A two-helix minibinder against a Streptomyces CDC27 family protein

A tryptophan is the landmark of this site on a CDC27 family protein from Streptomyces. It belongs to a largely helical surface of leucines, isoleucines and tyrosines, with charged residues nearby. All structures and binding effects described here come from computation, and none is an experimental result.

The target sequence is: MIRTLADRPGGAEDWIVHTLCTLYADLGRAPDGLAYLDILKARRGGKEDWDFFRIRLLLMVRLGLLDEAIEQTQTHPEQDTWYAAWSLSDLLATAGRAEEALSVLERHPACNTSLRAKCLIDLGRIEEAVQVLRQRPQPAPADDPWAGTHSTEPPF

The 65-residue starting binder is: MLSEEQIERLEEIQRPMQKFARDLLAPAIASFSEDETIEERVERAMDVIDFLQEKIEEKVSEILN

In silico complex, binder last:
Amino acid sequence: MIRTLADRPGGAEDWIVHTLCTLYADLGRAPDGLAYLDILKARRGGKEDWDFFRIRLLLMVRLGLLDEAIEQTQTHPEQDTWYAAWSLSDLLATAGRAEEALSVLERHPACNTSLRAKCLIDLGRIEEAVQVLRQRPQPAPADDPWAGTHSTEPPF
Amino acid sequence: MLSEEQIERLEEIQRPMQKFARDLLAPAIASFSEDETIEERVERAMDVIDFLQEKIEEKVSEILN
């Protein structure tokens, strides 16, 4: 977030829209958040960057549209990225589709080890989950999917 | 290229900016009427977003210069 704010004009928009849509969801007005995103997408020629699509997923899940959220994630132009794999596997796991979530995570090693362990537990594969959680920290590889994602400080 | 000082200053304002955004957006949303169409409510929300974005970009620019 901070680097995005510094790197380009309008870098705060996704962050502010995320705040707006979170407020809509908390107030039971998630459809207003979806309408906002629809108009924003229309102004951009029908294209929606992943940063805004993530916000749409948040609202859809809050409305109980989990199956539709999964389908839209699978068809998004950026669906082959690690961050799409993160979202898709999380949606699948939430839907009780842990085997499919693990299959997505196989395509992106080191992506979201917490979710990998959770899915293994859900499938009764406890010893495998323990092994995933027991891996010692290693020097961050060049392909670390979390590189540059946030400050290490608690938000509190 | 950001200096360590610039990064620290940006991190210092992150939480106050988040509070500022919530403090403005929450009452704006609460003021929307059932008589307004969805399109009217979206337009009002976009005006608030544009204002917030402008103020935040002004502050970031001050830190970077």

The binder's first helix meets target I2, W15 and the stretch from T19 to R29, while its second runs from target D32 and Y36 across to I16. Each round makes replacements in the reference, the best design so far. Replaced residues always belong to the binder, and the partners they touch to the target.

Round 1 combines L10→W, I29→Y, I49→Y and V60→L. L10 rests on target I2 and V60 on L5; I29 fits against L20, L23, Y24 and L27, and I49 against I16, L20 and Y36. The predicted outcome for engagement is a large loss. No reliable bound arrangement emerges. Every side chain grows, so crowding is plausible, though no single replacement can be blamed.

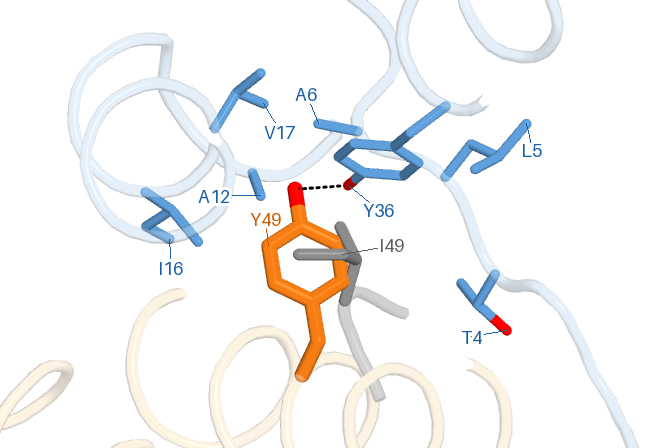
I49→Y near target I16 and Y36, with the old side chain gray, the new one orange and target residues blue. Only one of the repeated predictions is pictured each time, with dashes for its possible hydrogen bonds; the text goes by what most predictions agree on, which may be fewer bonds.

Round 2 tries P16→E alone, at a first-helix position with no lasting target contact. Probably, this leaves the binder holding far less tightly. Its placement becomes uncertain, which the contacts do not explain.

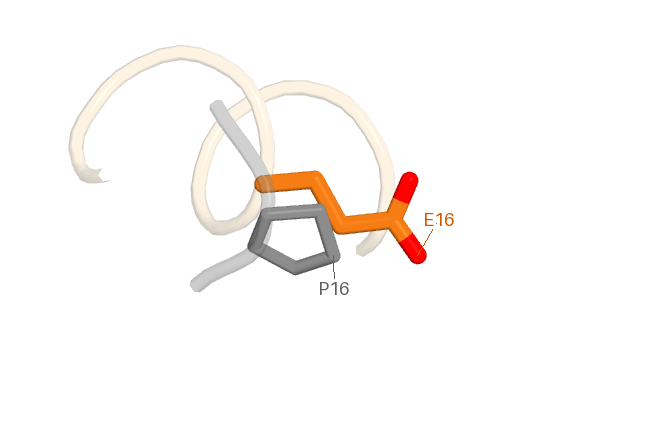
P16→E, with no target residue close enough to draw.

Round 3 brings R41→N, A45→K, I49→M and I56→F. R41 forms a salt bridge with target D32, A45 and I49 both meet Y36, and I56 lies on W15 and I16. If the binder takes these on, engagement will likely be severely impaired. The complex is no longer well defined. Asparagine cannot keep the ion pair, and lysine may bring charge into a nonpolar seam.

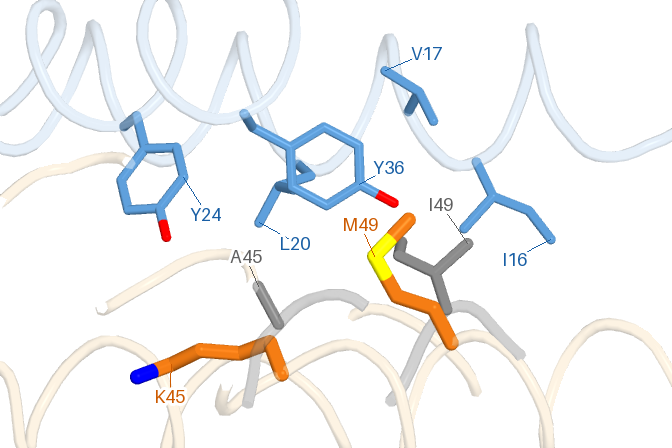
I49→M and A45→K laid onto the reference pose, near target I16, L20 and Y36.

Round 4 makes L10→I, L25→Q, L52→R and E57→D. The three leucines touch target I2, T19 and L20, and I16, respectively, and E57 hydrogen-bonds to the G10 backbone. Per the model, binding moves sharply downward from the reference. There is no dependable structure to inspect, but putting polar groups on the nonpolar face at 25 and 52 could be costly.

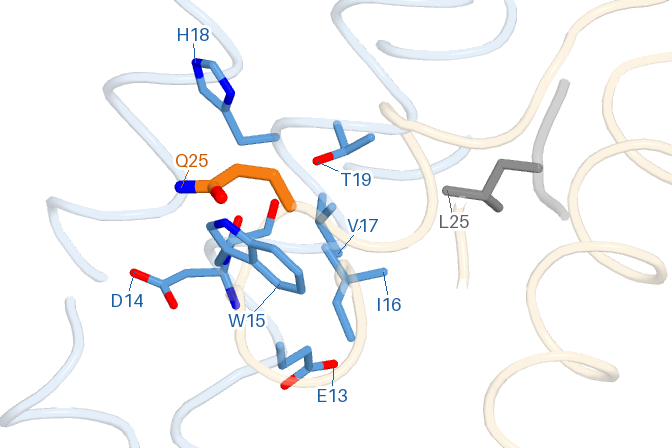
L25→Q laid onto the reference pose, near target W15, I16 and T19.

Round 5 tests R22→Y, I29→M, M46→E and E57→R. R22 grazes target T19, I29 occupies the patch around L23, M46 lies across Y36, I39, L40 and R43, and E57 reaches G10. The computed outcome is a heavy loss. The binder finds no convincing placement. One suspect is the glutamate at 46, since burying a carboxylate means stripping away its water.

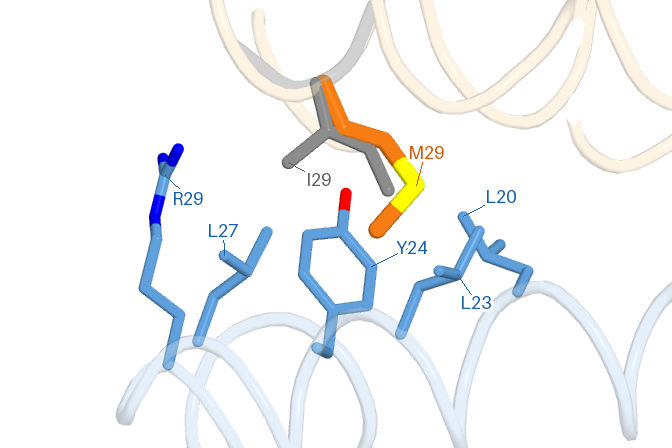
I29→M laid onto the reference pose, near target L20, L23, Y24 and L27.

Round 6 pairs L10→Q and R15→N with I29→V and A45→V. Binder R15 has no steady partner, while L10 touches target I2, I29 the L20 to L27 patch, and A45 Y36. The resulting binder probably holds less tightly. The pose shifts: V29 keeps its backbone hydrogen bond to target R29 but loses L20, which V45 now meets. Binder L2, Q10 and Q14 let go of the target's N-terminal end, and new salt bridges to target D26 and R8 apparently do not compensate.

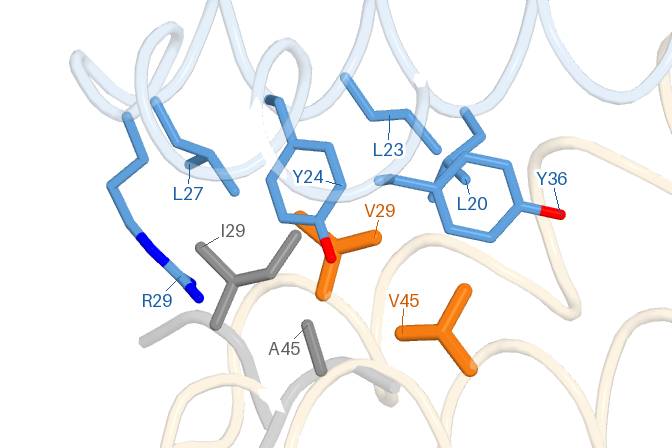
I29→V and A45→V near target L20, L23, Y24 and Y36.

Round 7 isolates Q14→L, where the glutamine lies against target M1 and I2. With this replacement, engagement will likely be greatly weakened. The model cannot settle on a complex. Leucine ought to suit such nonpolar neighbors, so something particular to glutamine's shape or amide may matter.

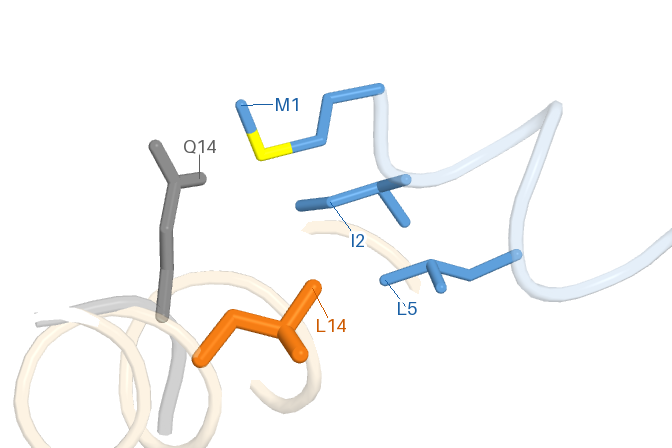
Q14→L near target M1, I2 and L5.

Round 8 introduces L10→R, V42→I, A45→Y and E57→V. V42 sits against target A35, Y36 and I39, with A45 also on Y36; L10 and E57 reach I2 and G10. Modelled binding falls far below the reference. No trustworthy pose remains. Enlarging both 42 and 45 may hold the second helix away from target Y36.

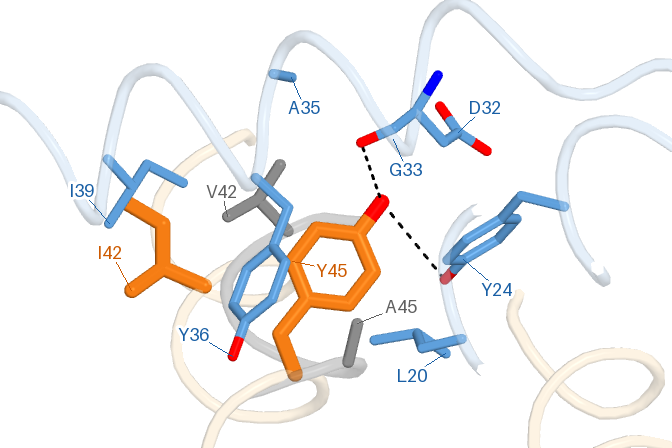
A45→Y and V42→I near target A35, Y36 and I39.

Round 9 makes Q18→H, R22→W, R41→H and M46→F. Q18 touches target W15, R22 skims T19, R41 pairs with D32, and M46 covers the surface from Y36 to R43. For engagement, the prediction is a major loss. The docking is unresolved. Histidine is a short, mostly neutral substitute for arginine, and a rigid ring may fit poorly where methionine could bend.

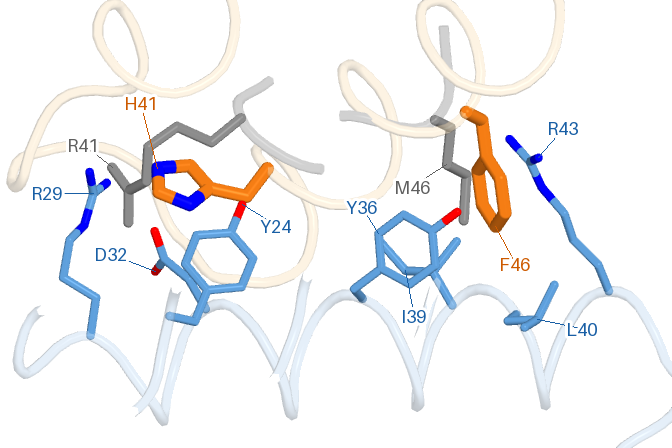
M46→F and R41→H laid onto the reference pose, near target D32, Y36, I39 and L40.

Round 10 returns to the glutamine on target M1 and I2 with Q14→D. In all likelihood, this leaves binding much weaker. Again the placement is unreliable. Since leucine fares just as poorly, charge alone is an unlikely explanation; both side chains lack glutamine's reach and amide.

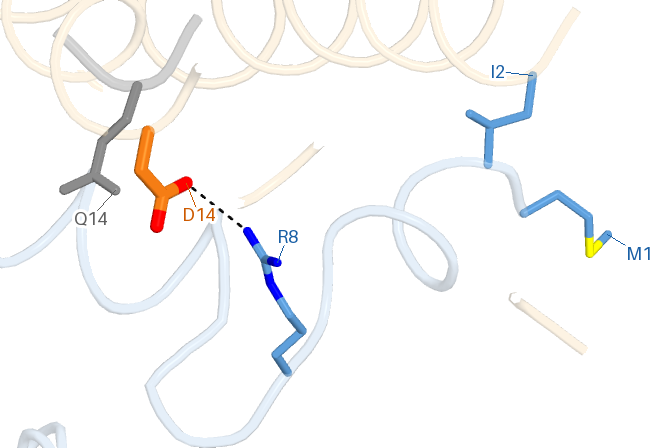
Q14→D near target M1, I2 and R8.

Round 11 tries V42→A, at the valine facing target A35, Y36 and I39. If the binder adopts it, engagement will likely be enhanced, and this design becomes the reference. Alanine only brushes Y36 and I39, but binder I38, a turn away, now rests on D32 and A35. Removing the branched side chain seems to let this end of the helix settle against the target.

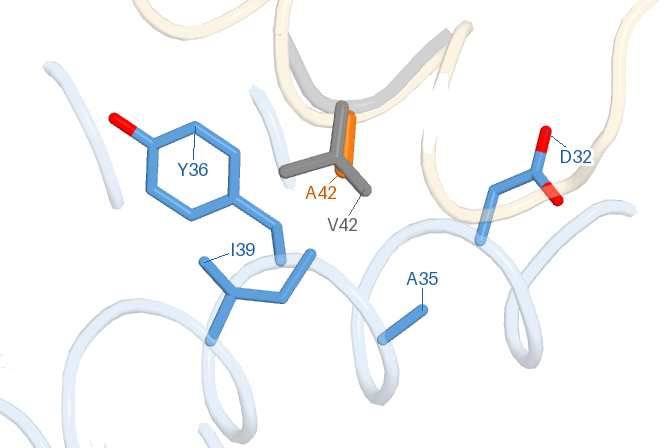
V42→A near target A35, Y36 and I39.

Round 12 adds L25→M, I49→T, L52→Q and V60→A. L25 touches target T19 and L20, I49 meets I16, L20 and Y36, L52 lies on I16, and V60 on L5. According to the model, binding drops steeply. M25 trades T19 for I16, and T49 keeps its partners while hydrogen-bonding to Y36. However, Q52 hardly reaches I16, A60 leaves L5, and binder E57 loses G10. Thinner nonpolar coverage probably outweighs the new hydrogen bond.

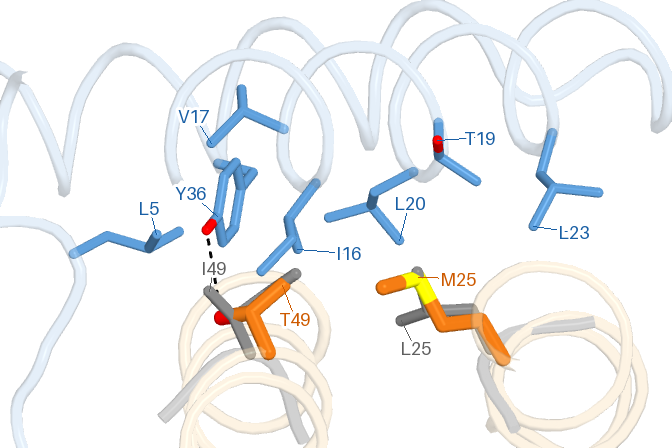
I49→T and L25→M near target I16, L20 and Y36.

Round 13 combines L25→I, R41→E, E43→R and L64→M. L25 lies on target T19 and L20, and L64 grazes A6; binder R41 pairs with target D32, and binder E43 with target R43. The expected outcome is a large loss. No clear complex forms in the model. Both charge reversals would turn attraction into repulsion, the simplest reading here.

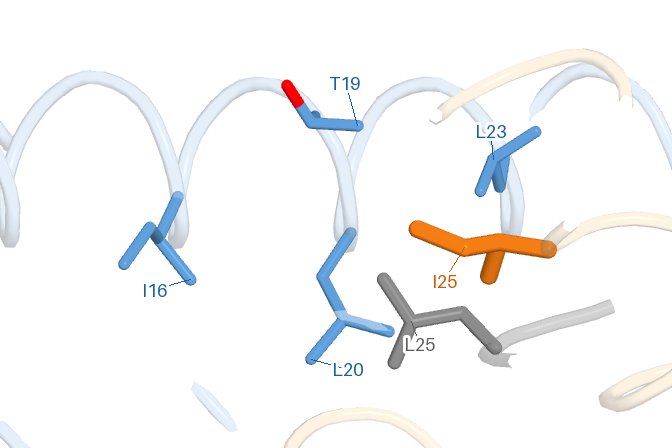
L25→I near target T19, L20 and L23.

Round 14 takes E8→R, Q14→D, A28→V and I56→Y. E8 and A28 have no regular partners, Q14 meets target M1 and I2, and I56 meets W15 and I16. Probably, the binder now grips far less tightly. It shifts position, D14 disengages, and Y56 exchanges I16 for E13. Binder F32 takes over the hydrogen bond to the target's R29 from binder I29. Q14→D is the leading suspect, given its effect alone.

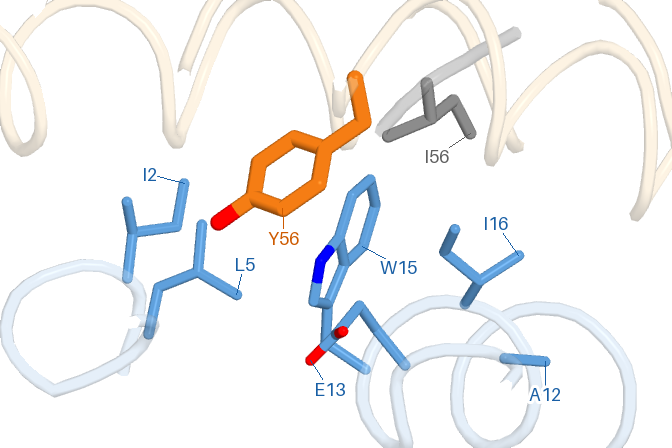
I56→Y near target E13, W15 and I16.

Round 15 makes P16→E, A26→K, I49→V and Q53→E. P16 is free of the target, A26 touches L23, I49 spans I16, L20 and Y36, and Q53 lies on E13. With these, engagement will likely be strengthened, and all four pass into the new reference. K26 retains L23, and V49 stays on I16 and Y36 but leaves L20. E53 lies against A12 and I16 and hydrogen-bonds to the E13 backbone, while binder E57 loses G10. A smaller nonpolar residue at 49 and a backbone anchor at 53 may seat the helix better, but neither is isolated. E16 still touches nothing, and its very different showing in round 2 suggests that context matters.

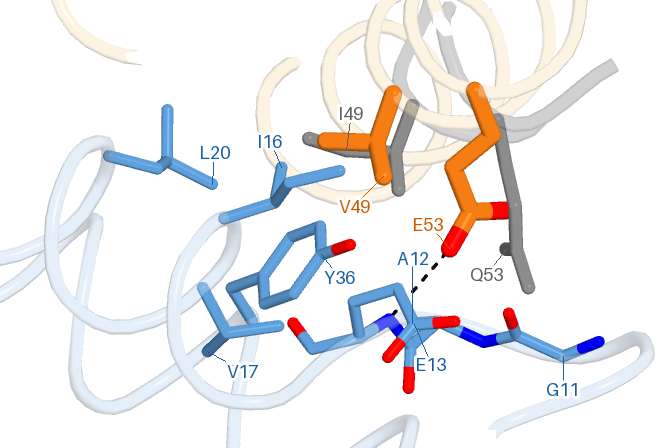
Q53→E and I49→V near target A12, E13, I16 and Y36.

Round 16 tests I7→E, L25→S, I29→V and M46→P. I7 has no steady partner, L25 covers target T19, L20 and L23, I29 the adjoining patch out to L27, and M46 the Y36 to R43 surface. Computed binding moves far downward. The pose becomes indeterminate. Much nonpolar surface is removed, and proline may also distort the second helix.

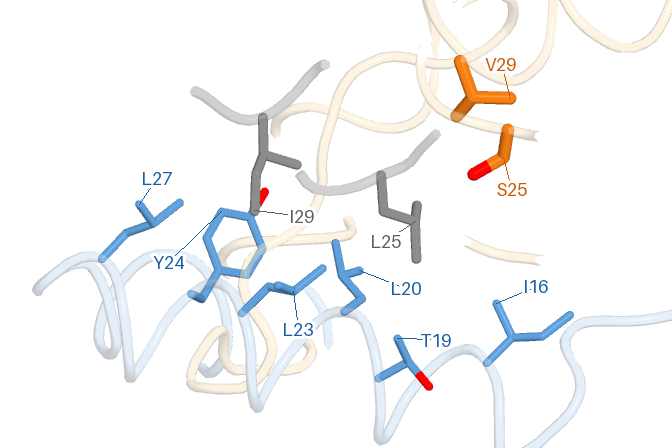
I29→V and L25→S laid onto the reference pose, near target L20, L23 and Y24.

Round 17 tries I56→Y by itself, replacing the isoleucine on target W15 and I16. The predicted outcome is essentially no change, so the reference stands. Tyrosine keeps W15 and swaps I16 for A12, while binder L52 picks up I16. There appears to be room for a ring, which suggests that round 14's predicted loss arose elsewhere.

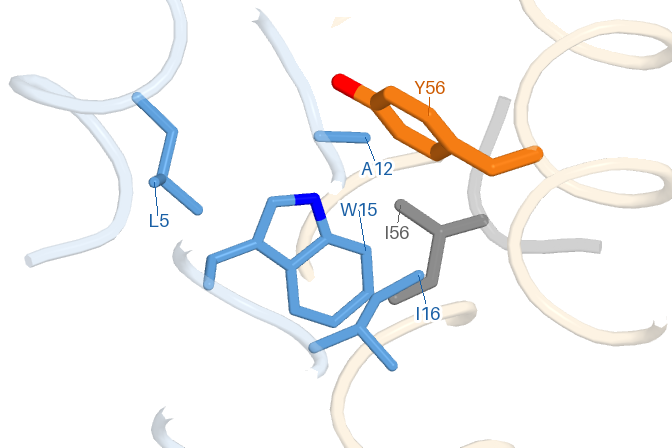
I56→Y near target A12, W15 and I16.

Round 18 makes R41→K, at the salt bridge to target D32. This probably leaves the binder less tightly bound. Lysine keeps the bridge, but binder I38 loses P31 and D32, A42 loses A35, and binder E53 comes near the like charge of target E13. Arginine's length and broad guanidinium group may position the helix in a way that charge alone cannot.

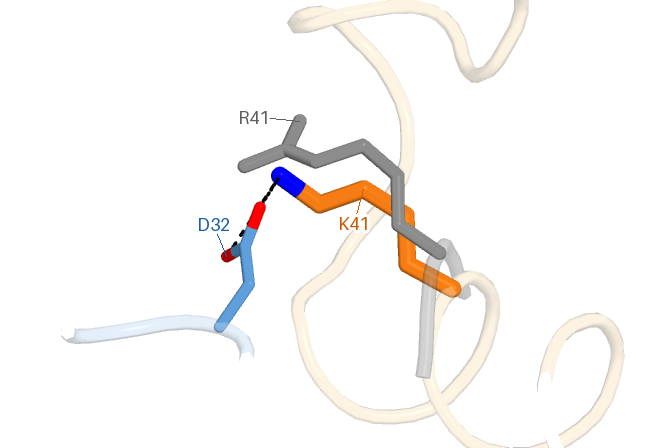
R41→K beside target D32.

Round 19 tests Q18→R, where the glutamine rests on target W15. If the binder takes this on, engagement will likely be preserved, and the reference is unchanged. Arginine also lies on W15, so a long side chain along the ring seems sufficient, with no evident benefit from the charge.

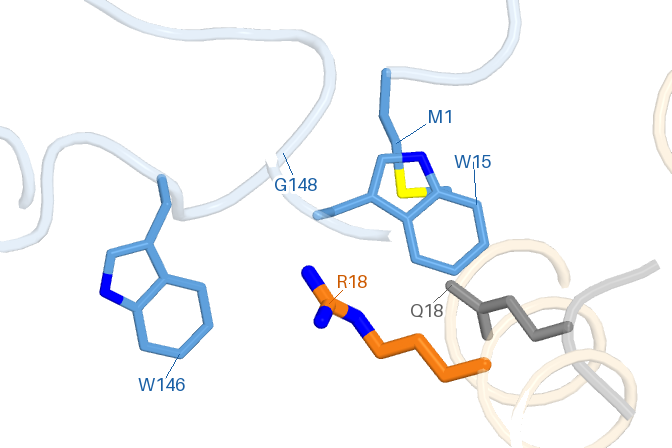
Q18→R near target M1 and W15.

The best design overall comes from round 15 and carries P16→E, A26→K, V42→A, I49→V and Q53→E. It has a confidently modelled interface and is predicted to bind better than the start.

Its sequence is: MLSEEQIERLEEIQREMQKFARDLLKPAIASFSEDETIEERAERAMDVVDFLEEKIEEKVSEILN

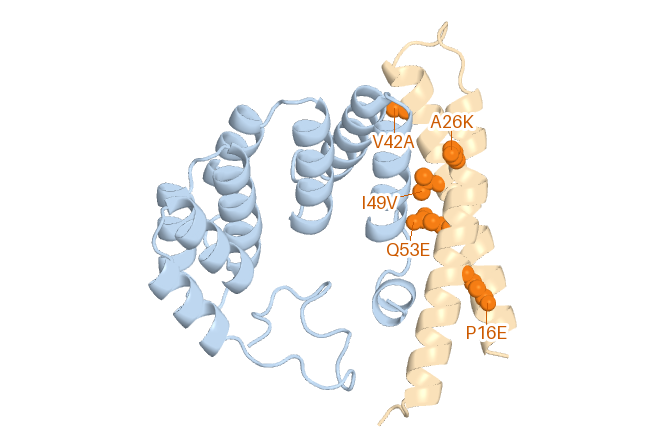
The final complex, with the target pale blue, the binder pale orange and the replaced side chains as orange spheres.

The predictions favor a continuous nonpolar face: binder L25 and I29 on the target's L20 and L23 patch, M46 across Y36, I39 and L40, and V49 between I16 and Y36. Beside target A35 and Y36, they favor small residues, with alanine at 45 retained and alanine at 42 the only improvement traced to a single replacement. Target W15 accepts glutamine or arginine at binder 18, and isoleucine or tyrosine at 56.

Around that face, the model prefers Q14 on target M1 and arginine specifically at 41 for target D32. The best design also pairs binder E43 with target R43, and E53 with the target's E13 backbone. The things to avoid appear to be replacing Q14, reversing the paired charges, adding bulk near target Y36, and putting polar residues or proline in the core, although all but the first rest on combined replacements.